# Side-chain swaps in a nanobody against a mycobacterial protein

The target was the mycothiol-dependent maleylpyruvate isomerase metal-binding domain-containing protein from Mycobacteriaceae.

Target sequence: MLDATYRAARGRIGALAAGLGDHQLRTPVPATPGWTVHDVLAHLVGGAADVLAGRLDGAPGDSWTGRHVAERRLRPIEELLDEWQRAAPAVESSLPQQHTGPNLAADAICHEADLHEALGLPRTDREHWQPFLDVMGYFPGRRLRDTATLVITDELGQEWRCGSGTSVTVLRADGYELLRGVFSRRSRRQIAAWDWSPEPLGQLVDGFGAFGPRDDDQPIPAG

Starting nanobody sequence: QVQLQESGGGLVQAGGSLRLSCTTSGRTSSIKAMSWFRQAPGEEREFVGAIIVEVAFIYYADSVKGRFTISRDNAKNTFYLQMNSLKTEDTAVYYCAAQISNARFDAEDFDYWGQGTQVTVSS

Co-folded model of the target and the binder:
């Protein structure tokens, strides 16, 4: 249920942000190059405001998200959290009936993990992101077609199959790492280092994430 | 036991728009993904786009990205394809399909299919 997922993530992120000092708010977020922790909050708040107002031109691309940050970068975090809290009832009530535009629940879940990694906090709890693993059946294999079959298994034995080729590659990886990788939060080196059998073709690694791998290695939280 | 019925096809001029609907019935709560495919005469069936129902995650083929939009109305059990900036290359029979297990994007991996609706884009 997207409304409950978004509401809970907003509550957790808001509580985290309210407890941060100025130094922590200025911390760069490796998963969003060029943004600080404060900028990530600005984007989350701005995205909610824009969805409510129907301002979706360019969403969810860099021009759209960049406007959220540009508009809010100089505002105190307390003002951003107040704005988010005021928008929340309307945003949350719209989510069950709306399947167009930016996926605010997925965005909140992904950025919560981005913040935890930037701040050196433990990984977010599996129950919060578990439903989003269903993307494993679609994104990693979206360009495979008949060139290969990719079978993905997590540490709980959940399994996803991608592609229709006769050449089979098996990937075994931690569910959290699969989530981060598929949302383009791992480098090519990090994805290639997962437990592949046989060694993966470059196209499997390059095509794993929605926007490809990150250029630089990303912080991996203690599990 | 899922049944799918497409509607909204027709003739439209290039540059125009058309909205396709796919009404679902039966055990619709078991559906994991909904997809649009299309097939032009003499060609293989081509993936157009999909939604992963539980998380509302949407994926498009490169050839339609930016022009086509998938949406769903859960209250009406209806799955939509909004097609804008139509090109003559978009001429095809459009099918909706439903999947009840985690699976691949290939047509043979979808469990239920509609009968199709013709879209013709004139120059």
């Amino acid at each position: 249920m997207l409304d409950a997922t978004y509401r809970a993530a907003r509550g957790r992120i808001g509580a985290l942000a309210a407890g941060l000092g100025d130094h922590q708010l200025r911390t760069p977020v490796p998963a969003t190059p060029g943004w600080t922790v404060h900028d990530v909050l600005a984007h989350l708040v701005g995205g909610a405001a824009d969805v409510l107002a129907g301002r979706l031109d360019g969403a969810p691309g860099d021009s759209w998200t960049g406007r959220h940050v540009a508009e809010r970068r100089l505002r105190p975090i307390e003002e951003l959290l107040d704005e988010w809290q005021r928008a929340a009832p309307a945003v949350e009530s719209s989510l069950p009936q709306q399947h167009t535009g930016p996926n605010l629940a997925a965005d909140a879940i992904c950025h919560e993990a981005d913040l935890h990694e930037a701040l050196g906090l433990p990984r977010t709890d599996r129950e919060h992101w578990q439903p989003f693993l269903d993307v494993m059946g679609y994104f990693p294999g979206r360009r495979l077609r008949d060139t290969a079959t990719l079978v993905i298994t997590d540490e709980l034995g959940q399994e996803w199959r991608c592609g229709s080729g006769t050449s089979v590659t098996v990937l075994r990886a931690d569910g959290y790492e699969l989530l981060r990788g598929v949302f383009s939060r791992r480098s090519r080196r990090q994805i290639a280092a997962w437990d592949w059998s046989p060694e993966p073709l470059g196209q499997l690694v390059d095509g794993f994430g929605a926007f490809g791998p990150r250029d630089d290695d990303q912080p991996i939280p203690a599990g | 036991q899922v049944q799918l019925q497409e509607s909204g096809g027709g003739l439209v001029q290039a540059g125009g728009s058309l909205r396709l609907s796919c009404t679902t019935s039966g055990r619709t709560s078991s559906i994991k993904a909904m997809s649009w495919f299309r097939q032009a005469p003499g060609e293989e069936r081509e993936f157009v786009g999909a939604i992963i129902v539980e998380v509302a995650f949407i994926y498009y083929a490169d050839s339609v990205k930016g022009r086509f939009t998938i949406s769903r109305d859960n209250a009406k059990n209806t799955f939509y394809l909004q097609m804008n900036s139509l090109k003559t290359e978009d001429t095809a029979v459009y099918y909706c399909a439903a999947q009840i297990s985690n699976a691949r994007f290939d047509a043979e991996d979808f469990d239920y299919w509609g009968q199709g609706t013709q879209v013709t884009v004139s120059s």

All structures and binding outcomes here are a model's in silico predictions, not measurements.

1. The first mutant carried phenylalanine in place of Gln99 in CDR3 (numbered sequentially along the chain) and was predicted to bind worse than the starting sequence. The glutamine had only grazed the target's Tyr138, and with phenylalanine the complex could not be modelled reliably. Aromatic rings can stack, but this site may have lacked room for another one.

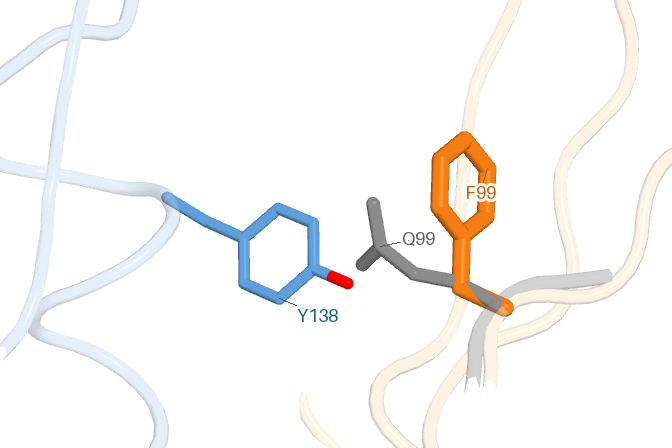
Phenylalanine (orange) in place of Gln99 (gray), with the mutant laid onto the earlier pose beside target Tyr138 (blue). The close-ups each come from a single predicted structure, whose polar contacts are dashed; the text goes by what most predictions agree on, which may be fewer bonds.

2. Glutamine in place of Phe57, in CDR2, was computed to be unfavorable. The phenylalanine had rested against a hydrophobic patch formed by the target's Val135, Phe139 and Phe183, whereas the mutant had no dependable pose. A polar amide was probably a poor match for side chains that offer it no hydrogen bonds.

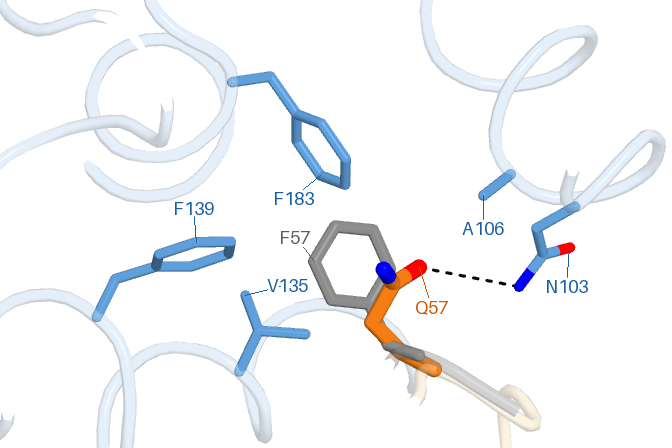
Glutamine in place of Phe57, with target Asn103, Ala106, Val135, Phe139 and Phe183.

3. With threonine in place of Phe57, the nanobody was predicted to bind worse. No trustworthy placement emerged to replace the ring's packing on target Val135, Phe139 and Phe183. Threonine is short and carries a hydroxyl, so it plausibly supplied too little nonpolar surface.

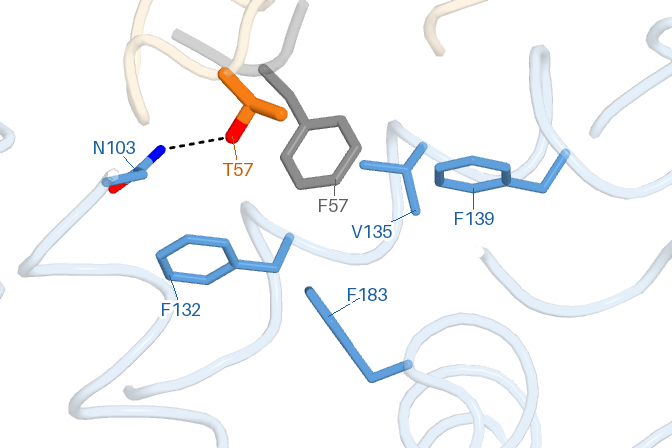
Threonine in place of Phe57, near target Phe132, Val135, Phe139 and Phe183.

4. Tryptophan in place of Phe57 was predicted to be neutral. The larger ring kept the contacts with target Val135, Phe139 and Phe183 and also reached Phe132. Elsewhere, however, the binder's Ile52 came away from target Asp134 and Val135, and its Asp62 lost a salt bridge to target Arg143. The gain and the losses may have cancelled, and the parent sequence stayed as it was.

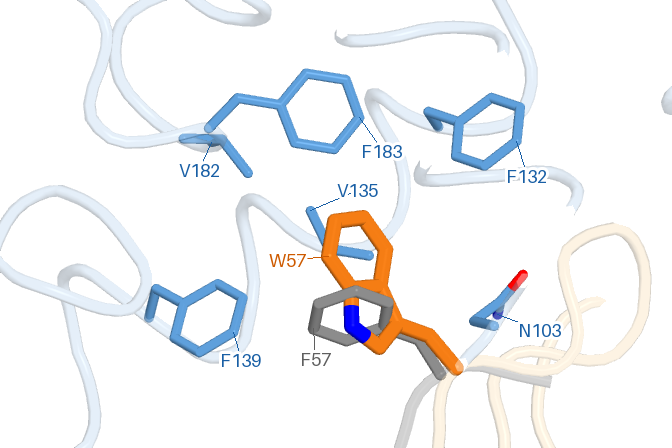
Tryptophan in place of Phe57, among target Phe132, Val135, Phe139, Val182 and Phe183.

5. Serine in place of Asp106, in CDR3, left predicted binding essentially unchanged. The aspartate had lain at the fringe of the interface, brushing the target's Gly163 and Ser164, and the serine just reached target Arg161. Neither side chain seemed to contribute much in this pose, and the swap was not kept.

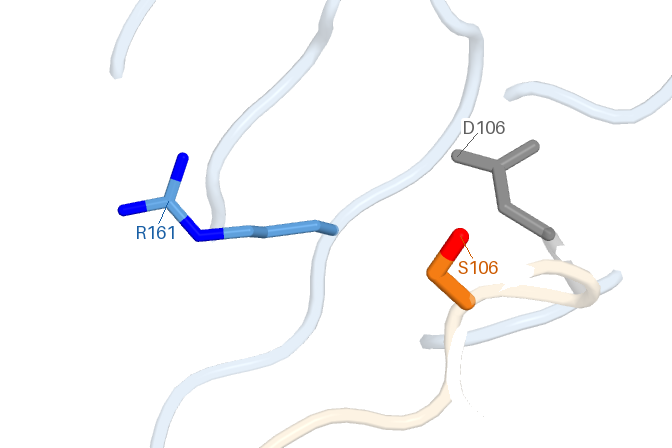
Serine in place of Asp106, with the old binder laid onto the new pose near target Arg161.

6. A mutant with serine in place of Arg104, in CDR3, was predicted to bind better. The arginine had leaned on the target's Arg161 and hydrogen-bonded to the backbone of its Gly163. Serine made only glancing contact with target Gly137 and Arg161, and the salt bridge between binder Asp62 and target Arg143 disappeared. These losses do not explain a gain, although removing a positive charge from beside Arg161 may have relieved repulsion. This mutant became the parent sequence.

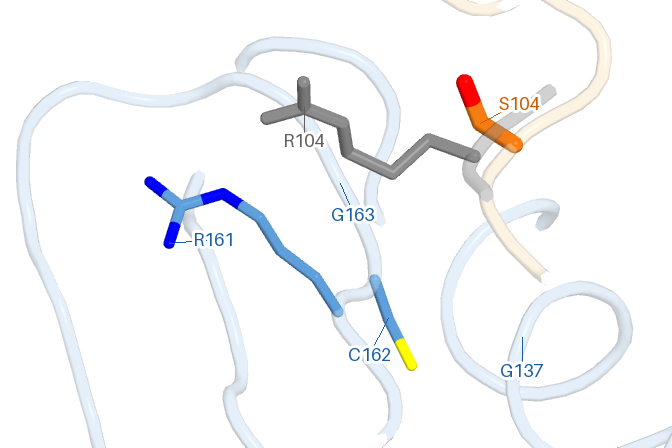
Serine in place of Arg104, with target Gly137, Arg161, Cys162 and Gly163.

7. Tyrosine in place of Lys32, in CDR1, was predicted to be strongly deleterious. In the new parent sequence, the lysine formed a salt bridge with Asp134 on a target helix. With tyrosine, the nanobody could not be placed with any certainty. Losing the charge pair probably mattered, and the bulky ring may also have been hard to accommodate.

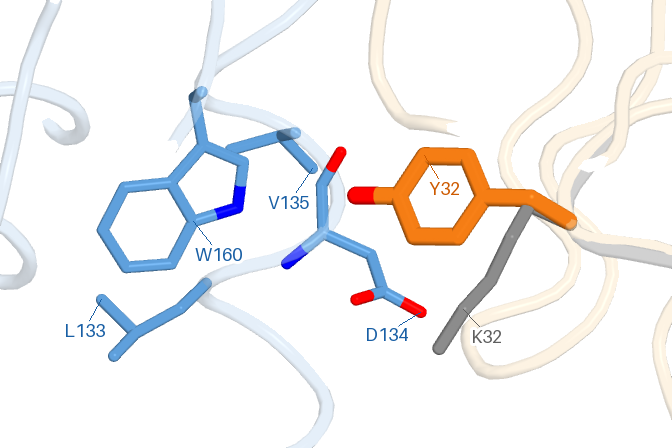
Tyrosine in place of Lys32, laid onto the earlier pose beside target Leu133, Asp134, Val135 and Trp160.

8. Putting leucine in place of Phe57 was computed to be highly unfavorable. In this parent sequence the ring sat against target Ala106, Phe132, Val135 and Phe183, while the leucine mutant yielded no credible complex. Since leucine is also nonpolar, hydrophobicity alone appeared insufficient here, and side-chain shape probably counted too.

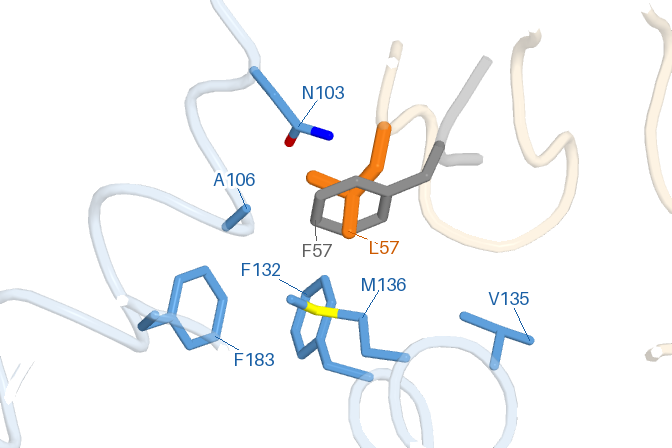
Leucine in place of Phe57, with target Ala106, Phe132, Val135 and Phe183.

9. The nanobody was predicted to bind worse with lysine in place of Ile52, in CDR2. The isoleucine had packed against Asp134 and Val135 on the target helix, and the mutant's pose was uncertain. A nearby aspartate might seem to invite a lysine, but this position apparently depended more on compact nonpolar packing than on a possible charge pair.

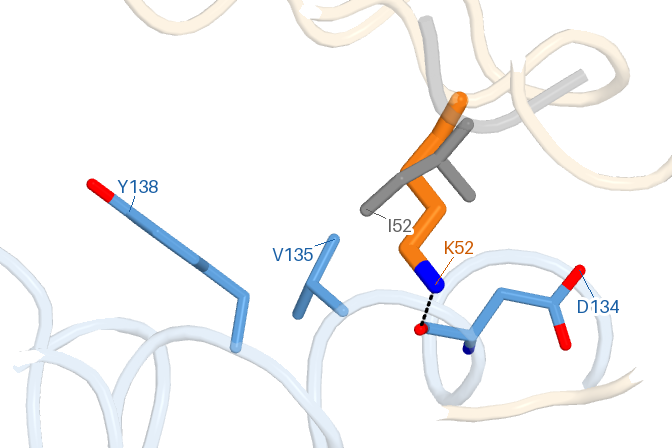
Lysine in place of Ile52, beside target Asp134, Val135 and Tyr138.

10. Asparagine in place of Tyr59, in CDR2, gave a mutant predicted to bind far worse. The tyrosine had lain against the target's Tyr138 and Phe139, and without it no convincing binding arrangement was found. A small polar amide probably could not stand in for a broad ring in this aromatic cluster.

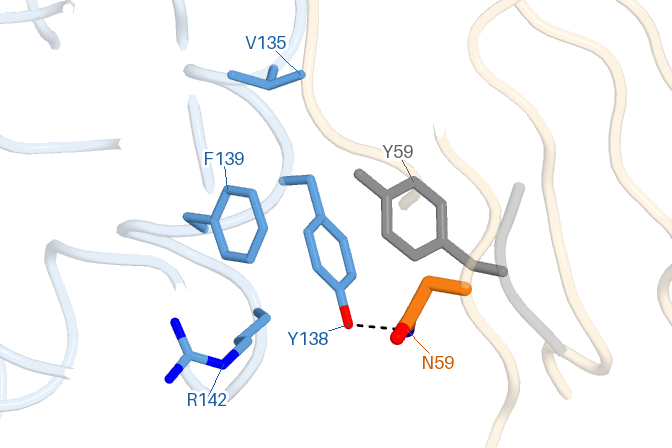
Asparagine in place of Tyr59, with target Val135, Tyr138, Phe139 and Arg142.

11. In CDR3, serine in place of Asn102 was predicted to be deleterious. The asparagine had packed against Trp160 on a target strand, whereas serine held no consistent contact with the target. The salt bridge from binder Lys32 to target Asp134 was lost as well. Serine may have been too short to reach the tryptophan and steady this part of the interface.

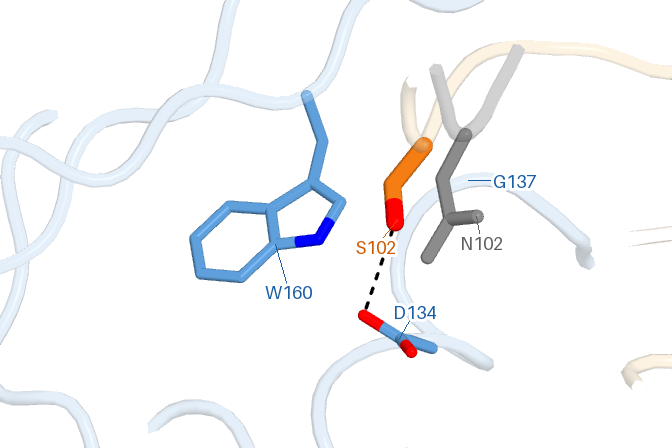
Serine in place of Asn102, near target Asp134, Gly137 and Trp160.

12. Arginine in place of Glu54, in CDR2, was computed to be highly favorable. The glutamate had touched the target's Met1 and Pro131. Arginine kept the Pro131 contact and formed a salt bridge with target Asp134, which binder Lys32 gave up. Meanwhile, the binder's Asn102 gained a hydrogen bond to the backbone of target Glu159 and a backbone-to-backbone bond with target Arg161. Turning a negative charge into a positive one near Asp134 likely drove the gain, perhaps helped by a better seating of CDR3. The swap joined Ser104 in the parent sequence.

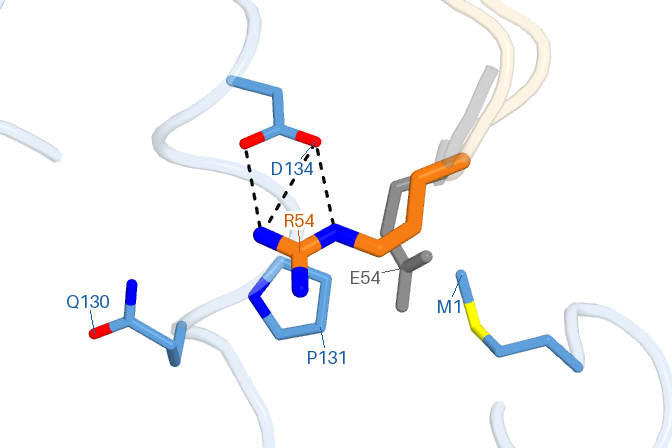
Arginine in place of Glu54, with target Met1, Gln130, Pro131 and Asp134.

13. With glutamine in place of Val55, in CDR2, the mutant was predicted to bind worse. Valine had packed against target Pro131 and Phe132 while its backbone hydrogen-bonded to target Asn103. Glutamine kept that bond, added one to the backbone of Pro131, and touched Phe132 and Val135, but the pose shifted. The binder's Arg54 traded target Pro131 for Met1, and its Phe105 reached target Arg142, while its Ile52 and Ser71 parted from target Asp134 and His99, respectively. The new contacts apparently did not repay the disturbed packing.

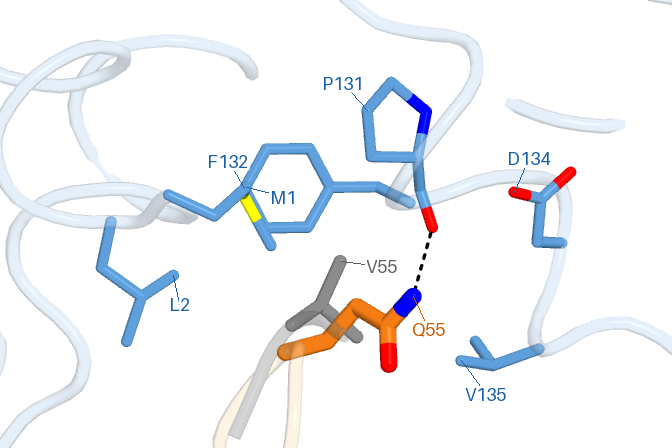
Glutamine in place of Val55, near target Pro131, Phe132, Asp134 and Val135.

14. Tyrosine in place of Val55 was predicted to be severely deleterious. Where valine had fitted against target Pro131 and Phe132, the tyrosine mutant could not be positioned reliably. Together with the glutamine result, this suggested a tight site suited to a small nonpolar side chain.

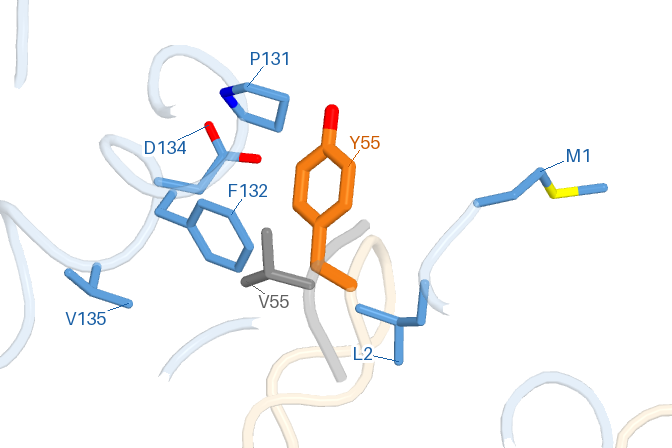
Tyrosine in place of Val55, with target Met1, Leu2, Pro131 and Phe132.

15. Glutamate in place of Ile58, in CDR2, was computed to be unfavorable. Both side chains only skimmed the target's His99, and the one other change was a new contact between binder Arg54 and target Met1. The contacts do not account for this result. Isoleucine may have helped support the nanobody's own local structure.

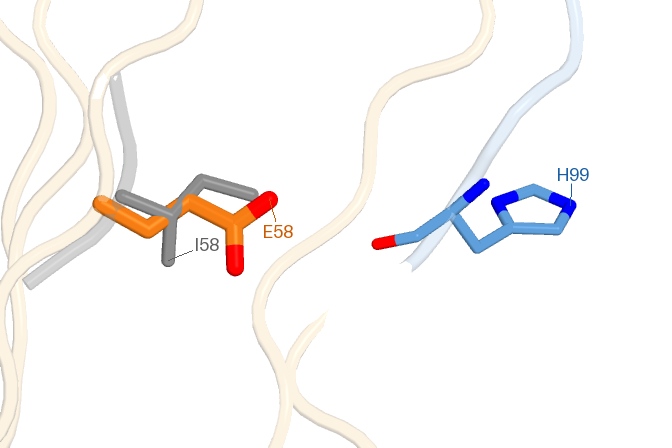
Glutamate in place of Ile58, beside target His99.

16. Isoleucine in place of Phe57 was predicted to be beneficial. It retained the ring's contacts with target Ala106 and Phe132 but gave up Val135 and Phe183. Elsewhere, the binder's framework residue Glu44 gained a salt bridge to target Arg145, its Phe47 settled against target Tyr138, and its Phe105 formed a backbone-to-backbone hydrogen bond with target Gly137. A compact, fully nonpolar side chain branching close to the backbone may have let the nanobody sit more closely. Leucine had been tried before Arg54 was present, so the contrast between these isomers could reflect background as well as shape. The swap was kept.

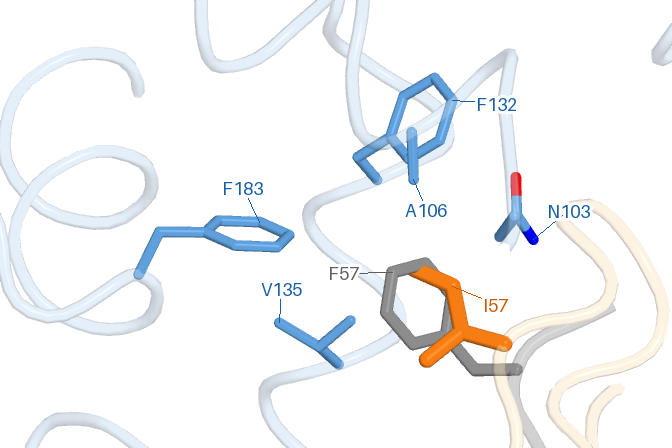
Isoleucine in place of Phe57, with target Asn103, Ala106, Phe132, Val135 and Phe183.

The best design overall combined arginine in place of Glu54, isoleucine in place of Phe57 and serine in place of Arg104. It was predicted to bind far better than the starting nanobody, and its interface was modelled with confidence.

Final nanobody sequence: QVQLQESGGGLVQAGGSLRLSCTTSGRTSSIKAMSWFRQAPGEEREFVGAIIVRVAIIYYADSVKGRFTISRDNAKNTFYLQMNSLKTEDTAVYYCAAQISNASFDAEDFDYWGQGTQVTVSS

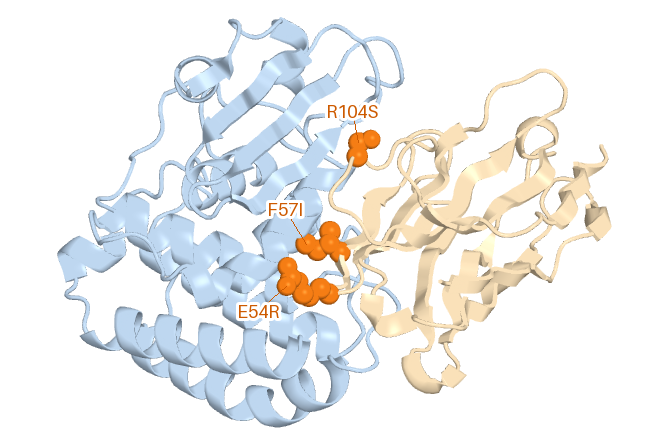
The whole final complex, with the target in pale blue, the binder in pale orange and the side chains that differ from the start as orange spheres.

Against this target, the predictions favored a CDR2 fitted closely to the helical surface from Pro131 to Tyr138. On the binder, that meant arginine at 54 to pair with target Asp134, nonpolar isoleucine at 52, a small valine at 55 and an aromatic ring at 59 against target Tyr138 and Phe139. Position 57 was selective among hydrophobic residues: isoleucine was preferred to phenylalanine, while in earlier backgrounds tryptophan only matched phenylalanine and leucine fell far short.

In CDR3, the predictions favored asparagine at 102 against target Trp160, and serine over arginine at 104, near target Arg161. In the final model, the binder's Glu44 and Glu108 formed salt bridges with target Arg145, and its Asp106 hydrogen-bonded to the target backbone from Arg143 to Arg145. The earlier neutral result at 106 therefore may not hold in this pose.

The changes to avoid, by these predictions, were polar or charged residues at binder positions 52, 57 and 58, larger side chains at 55, smaller ones at 59 and 102, and aromatic rings in place of Lys32 or Gln99.